# A nanobody against a bacterial fibronectin type-III domain

The target is a fibronectin type-III domain-containing protein from an unclassified Bacteroidota bacterium, and the sequence may cover just one domain.

Target: MEEPSYREEENTVKPADKEESNADAVEWGPTSTTVTTDSITDISRTSAKAGGYVINPDDDLIITAGVCFSTESNPVAYEDDSFVLQGISDSGEGFTLNLENLAPNTLYYAKAFVAVWTWSNFGLAYGNEVTFTTGQ

Starting nanobody: QVQLVESGGGLVQAGGSLRLSCAASGSIFDNYLMGWYRQAPGKQRELVATIDNDGRTNYADSVKGRFTISRDNAKNTVYLQMNSLKPEDTAVYYCRHNEPLPPRVLSYWGQGTQVTVSS

Folding the sequences together gives this model.
């Protein structure tokens, strides 16, 4: 079973694969922004509907949000399979994503995530973990 | 492989204006967050302004109303228009490109351009 770790437009590249000698790695810092992970719905043999809800009380700049998922618990965005939302809306809105190309009859773990800029630092938050099993 | 090249610095009298440019080249994704920082001698580098891919901007309090950040995505270039310059704006100005993609953040810096504001 093939499992891409990142699914978006063709021009996406993992940071490590793009890194050259002139880049600095910077640690994530604190943020008041949170996200919850919606229950998974519309589950088929190879797809499911996922989503989340972002709460952004300090109006941090939302840079990316999405859902990461794996056949093992505690998925990690971009290291495990991820779908990301383009043009994320402001705080206080839900978002939905279609997870596609899933293995049939398979248990998955999923978490929503959000990355922000707070003016002081970059912040990353994960939502609660949920599970679902694809159809036969 | 990513290079950021600043230009437009120089010497200007207080009250004057300068426009800085930062051209990005190399293997670059769509920029998520571009910004300008500055560092005066003996001081820590400080954030001046940021602009995202959608054009949303943010500024340090010390420059609000005087400085304007903008971008031209077709040219991969970010600008800093600096008006009503003060001697305390004297610093080396650096362009920064940030890729805050989990699980890490990668940052790229330019070499800097000197801005000197005389009284």

The site combines an acidic loop, running from Glu19 to Trp28, with hydrophobic residues in and beside the strands, including Leu61, Ile63, Trp117, Trp119 and Phe122. Initially the nanobody's CDR3 follows that loop and reaches Phe122, CDR2 sits by Leu61, and framework Leu47 rests against Trp117 and Trp119. Nanobody numbering is sequential, with no antibody scheme applied.

All structures and binding changes here are computed predictions, not measurements.

## The CDRs around Trp28 and Asp24

Should p.Ser27Gly, p.Tyr59Phe and p.Arg104Asp be adopted, the target is predicted to be held more weakly. The nanobody's Ser27 has no stable contact, while Tyr59 and Arg104 only graze the target's Trp119 and Trp28, respectively. The mutant cannot be placed with confidence, so its contacts offer no explanation, although extra negative charge may suit this acidic target poorly. The starting design remains the running best.

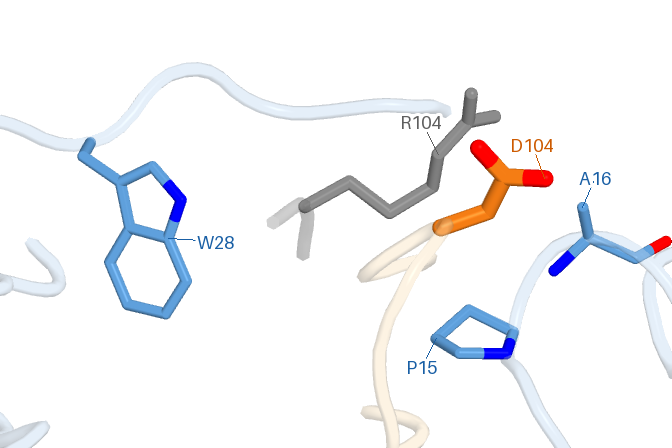
The p.Arg104Asp substitution near target Pro15, Ala16 and Trp28, with the mutant laid onto the earlier pose and the old side chain gray, the new one orange and target residues blue. These views use one predicted model apiece and draw its polar contacts as dashes; the description keeps to bonds found in a majority of the models.

All told, the mutant with p.Asn58Lys and p.Pro100Ile is predicted to bind more strongly. In CDR2, Lys58 keeps the packing against target Trp119 and adds a hydrogen bond to the backbone of Asp59. In CDR3, Ile100 retains proline's contacts with target Ile63 and Phe122 but, in this model, not Trp28. Nanobody Arg56 also gains a hydrogen bond to the target's Ile62 backbone. Lysine's reach and isoleucine's branched hydrocarbon could each help, and both are carried forward.

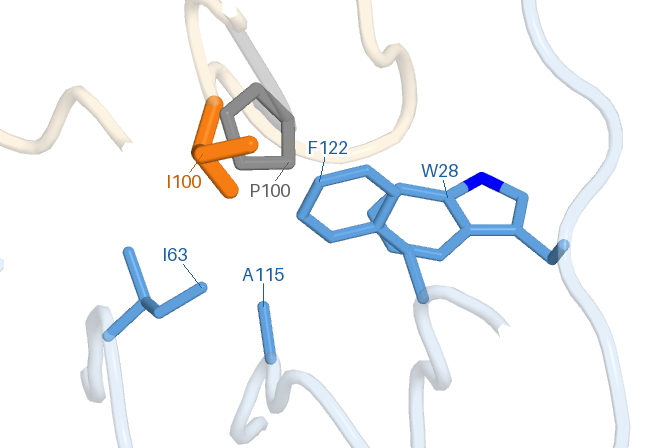
The p.Pro100Ile substitution among target Trp28, Ile63, Ala115 and Phe122.

With p.Ser107Ala, predicted binding improves. This CDR3 residue pairs backbone to backbone with target Asp24 before and after, so the bond needs no hydroxyl. Alanine may be easier to shield from water, but the contacts do not explain the gain; a few elsewhere even disappear. This mutant becomes the running best.

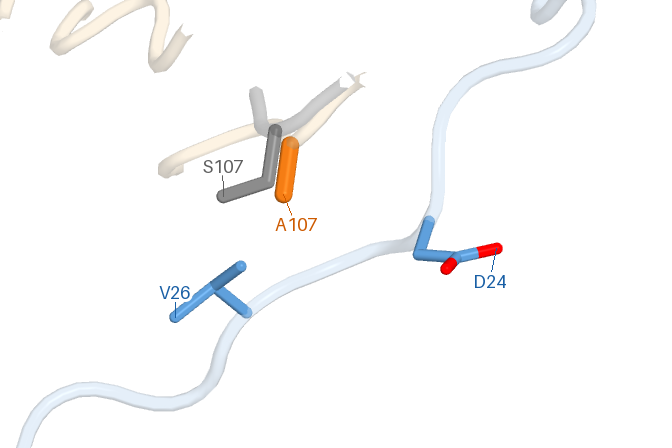
The p.Ser107Ala substitution beside target Asp24 and Val26.

## CDR2 and the surface around Leu61

So, p.Asp52Glu versus the running best: the mutant is predicted to bind far more weakly. Both acids lie against target Leu61, but with glutamate, nanobody Arg56 loses its hydrogen bond to Ile62. The longer chain may push its charge into an awkward spot on this hydrophobic surface. Asp52 stays.

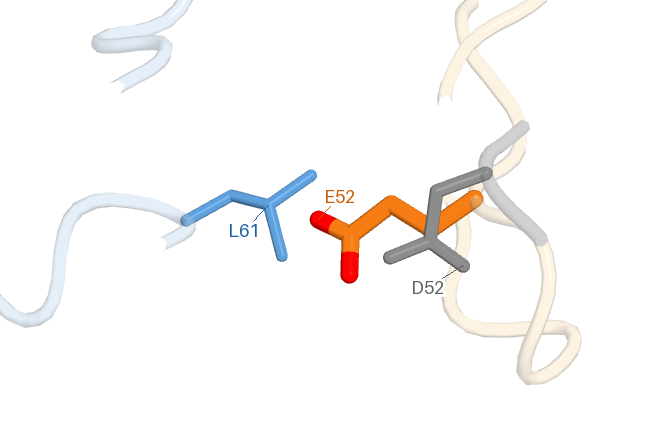
The p.Asp52Glu substitution at target Leu61, with the old binder laid onto the new pose.

Should p.Asp52Ser be adopted instead, the target is expected to be held about equally tightly. Serine only brushes Leu61, so shedding the charge may offset the reduced packing. The acid appears dispensable, but the running best is unchanged.

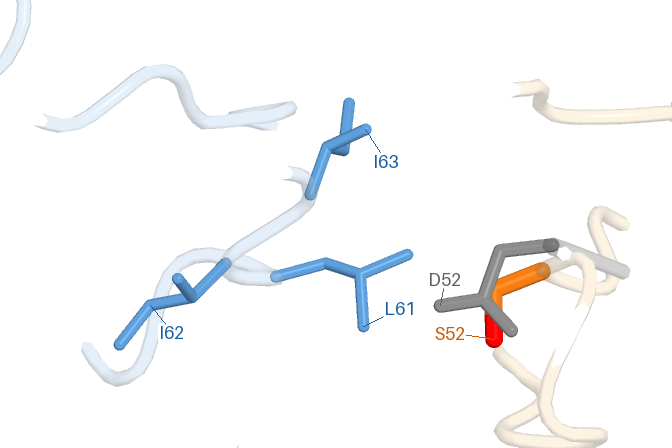
The p.Asp52Ser substitution near target Leu61, Ile62 and Ile63.

All told, the mutant combining p.Phe29Ser, p.Asp52Thr and p.Val105Ile binds more strongly in the model. Position 29 in CDR1 makes no lasting contact with either side chain. Thr52 sits against target Leu61 without a charge. In CDR3, Ile105 preserves valine's backbone pairing with target Val26 and its packing against Val26, Trp28 and Phe122, perhaps filling that space better.

Elsewhere, nanobody Leu33 gains contact with Ile63, Thr50 meets Trp117, and Trp109 forms a hydrogen bond to Asp24. No one substitution can be credited, and all three enter the running best.

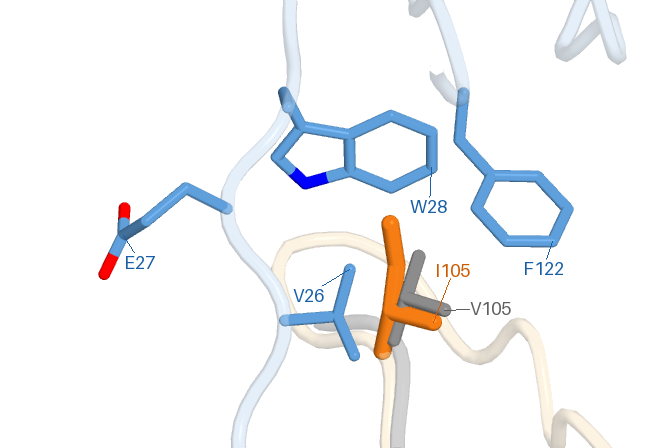
The p.Val105Ile substitution beside target Val26, Trp28 and Phe122.

With p.Arg56Gly, predicted binding holds roughly steady. By now this CDR2 arginine bonds to the target's Ile62 backbone and forms a salt bridge with Asp90, whereas glycine merely skims Leu61. Such polar contacts may earn little once the cost of displacing water is paid. The running best keeps Arg56.

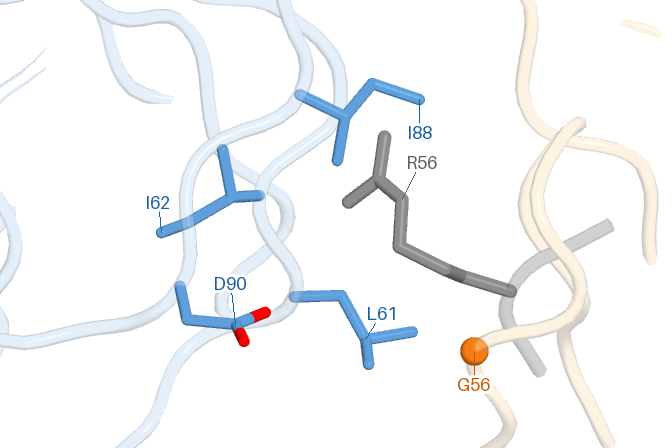
The p.Arg56Gly substitution near target Leu61, Ile62 and Asp90.

So, p.Asp54Gly versus the running best: the two are predicted to bind about the same. Asp54 in CDR2 hardly reaches target Gly87, and glycine has no stable contact, which suggests a peripheral position. The substitution is not kept.

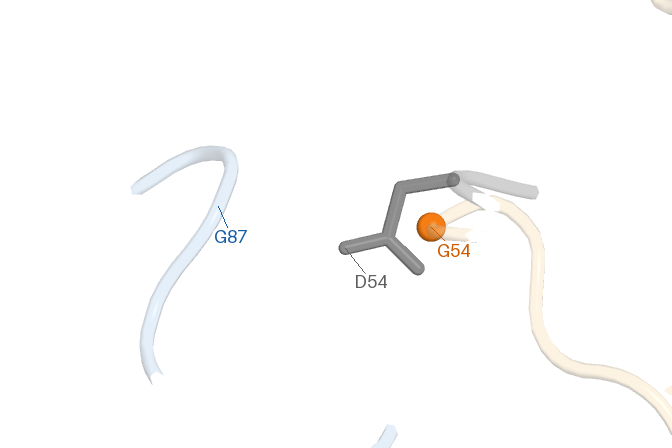
The p.Asp54Gly substitution near target Gly87.

Should p.Thr52Val be adopted, the modelled hold on the target stays about as tight. Valine has threonine's shape with a methyl replacing the hydroxyl, and it lies against Leu61 too. Compact size therefore seems to matter more here than polarity. Nanobody Lys58 gains a salt bridge to Asp59 without evident benefit, and Thr52 stays.

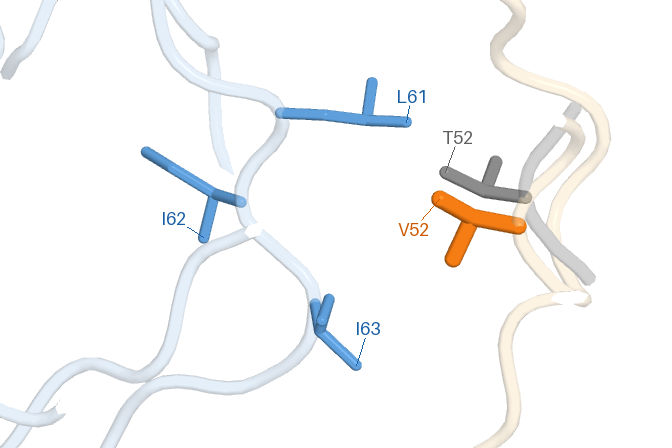
The p.Thr52Val substitution beside target Leu61, Ile62 and Ile63.

## The aromatic patch and its rim

All told, the mutant with p.Pro103Gln, p.Leu106Phe and p.Tyr108Gly, all in CDR3, is predicted to bind far more weakly. Pro103 makes a backbone hydrogen bond to target Trp28 and leans on Glu79, while glutamine loses the bond and scarcely meets Glu79. Phe106 extends leucine's contact with target Ala23 to Asp24, but Gly108 gives up tyrosine's packing on Asn22 and Ala23.

The pose shifts, and nanobody Ala107 loses its backbone pairing with Asp24. Removing a rigid proline and adding a flexible glycine could both unsettle CDR3. None of the three is retained.

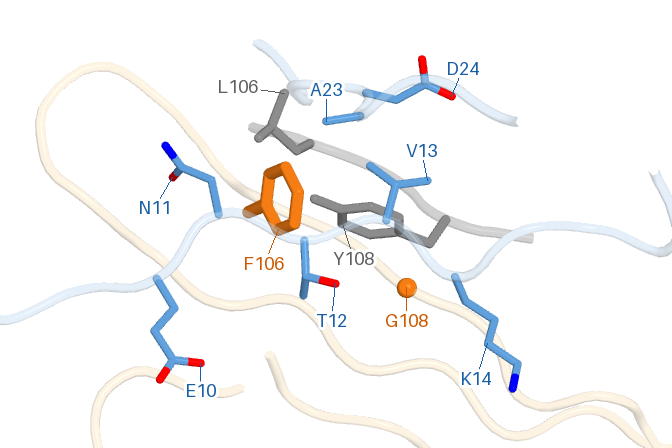
The p.Leu106Phe and p.Tyr108Gly substitutions, with target Glu10 to Lys14, Ala23 and Asp24.

With p.Leu33Lys and p.Asn53Phe, predicted binding weakens sharply. Leu33 in CDR1 nestles against target Ile63, Trp117 and Phe122, of which lysine keeps only Trp117. Position 53 in CDR2 has no stable contact before or after. The nanobody moves, and its Leu47 loses Trp117. A charge in this hydrophobic cluster is the likelier cause, though neither substitution is tested alone. Both are dropped.

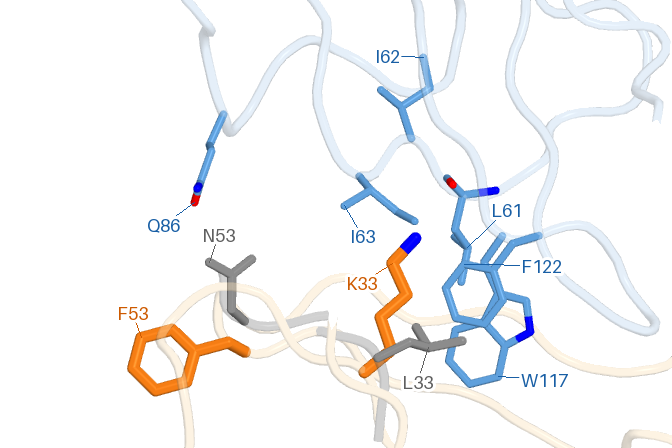
The p.Leu33Lys and p.Asn53Phe substitutions, with target Leu61, Ile63, Trp117 and Phe122.

So, p.Thr50Arg, p.Arg56Tyr and p.Leu106Trp versus the running best: the mutant is expected to bind far more weakly. Thr50 in CDR2 touches target Trp117, whereas arginine spreads across Leu61, Trp117 and Trp119 and bonds to the backbones of Trp117 and Thr118. Tyr56 trades arginine's polar contacts for packing on Leu61. Trp106 covers target Ala23, Asp24 and Ala25, where leucine meets only Ala23.

Despite these additions, the pose shifts, parting nanobody Lys58 from Trp119 and Ile100 from Trp28, which it contacts in the running best. Since glycine is tolerated at position 56, added bulk is a more plausible cause than losing Arg56. The mutant is set aside.

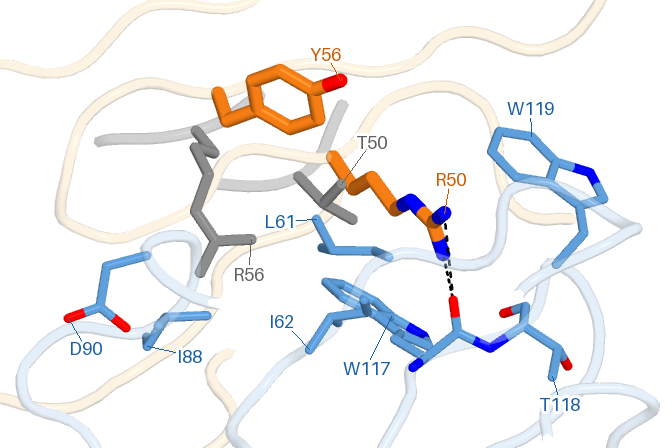
The p.Thr50Arg and p.Arg56Tyr substitutions, with target Leu61, Ile62, Asp90, Trp117 and Trp119.

Should p.Asn53Gly and p.Arg104Pro be adopted, the target is predicted to be held about as tightly. Position 53 still has no stable contact, and Pro104 gives up only arginine's faint touch on target Trp28. Nanobody Leu101 gains that tryptophan as Pro102 loses it. Neither original side chain seems essential, but both remain.

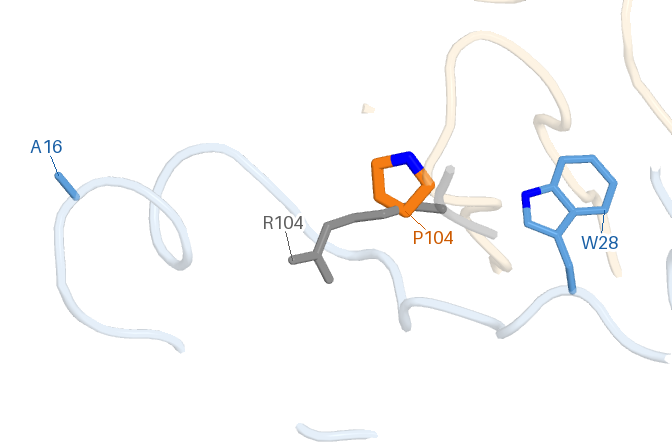
The p.Arg104Pro substitution near target Ala16 and Trp28.

All told, the p.Arg56Lys mutant binds much the same in the model. Lysine preserves the salt bridge with target Asp90 and the bond to the Ile62 backbone, adding another to the Ile88 backbone, while nanobody Trp109 loses its bond to Asp24. As with glycine, position 56 appears forgiving, and the running best stands.

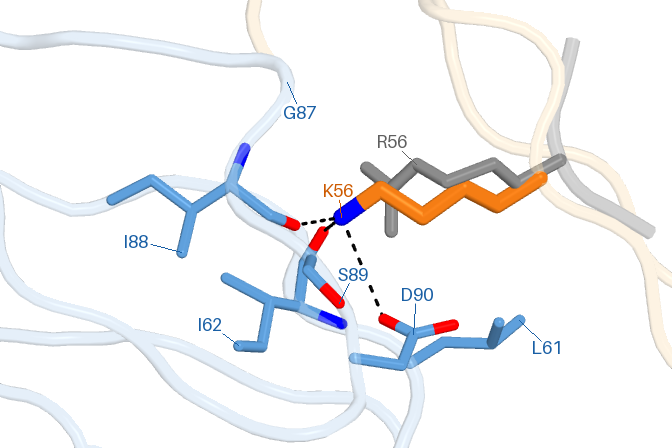
The p.Arg56Lys substitution among target Ile62, Ile88 and Asp90.

With p.Asn31Trp and p.Arg96Phe, predicted binding falls steeply. In CDR1, Trp31 keeps asparagine's contact with target Thr64 and adds Gln86. At the base of CDR3, Phe96 loses arginine's slight contact with target Val26. These small differences do not account for the drop, though crowding or the loss of a positive charge might. Neither substitution is kept.

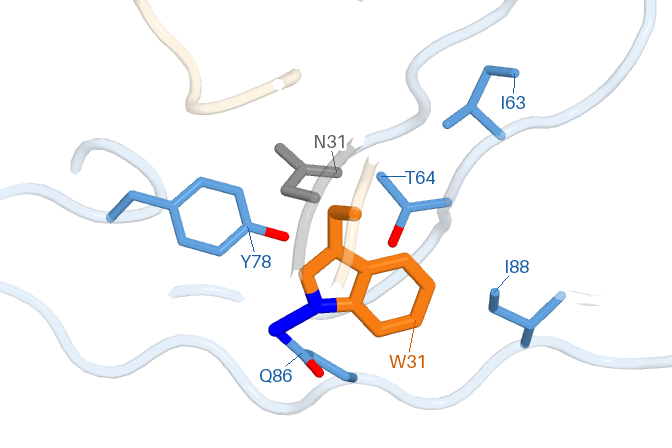
The p.Asn31Trp substitution near target Thr64, Tyr78 and Gln86.

## The whole interface

The best design overall carries p.Phe29Ser, p.Asp52Thr, p.Asn58Lys, p.Pro100Ile, p.Val105Ile and p.Ser107Ala. It is predicted to bind far more strongly than the starting nanobody, with moderate confidence in the modelled interface.

Final nanobody: QVQLVESGGGLVQAGGSLRLSCAASGSISDNYLMGWYRQAPGKQRELVATITNDGRTKYADSVKGRFTISRDNAKNTVYLQMNSLKPEDTAVYYCRHNEILPPRILAYWGQGTQVTVSS

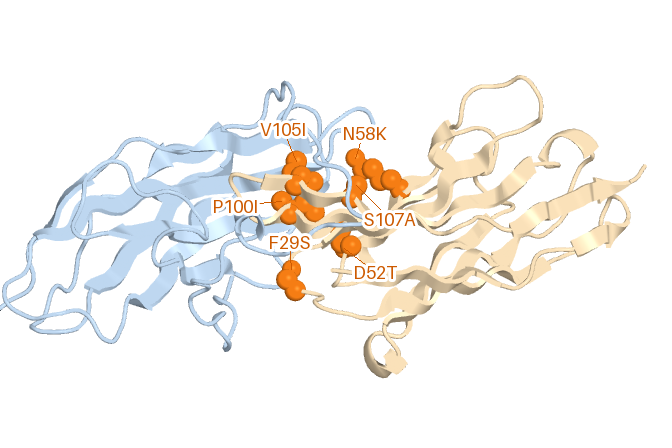
The final complex, with the target pale blue, the nanobody pale orange and side chains that differ from the start as orange spheres.

The predictions favor hydrophobic side chains at the center of this interface. Nanobody Leu33 and Leu47 cover target Trp117 and its neighbors, while Ile100 and Ile105 meet Trp28 and Phe122. CDR3 follows the acidic loop through backbone hydrogen bonds from Pro103, Ile105 and Ala107, with alanine preferred to serine at 107 and Tyr108 resting on Asn22 and Ala23.

In CDR2, the models favor a compact residue such as threonine or valine against target Leu61, and Lys58 suits the span between Trp119 and Asp59. Position 56 accepts arginine, lysine or glycine, and position 54 does not need its acid.

The clearest thing to avoid is glutamate at 52. Evidence from combined substitutions also argues against a charge at 33, bulky residues at 31, 50, 96 and 106, and giving up Pro103 and Tyr108. On this target, preserving the hydrophobic center and the CDR3 backbone pairing appears to count for more than adding contacts.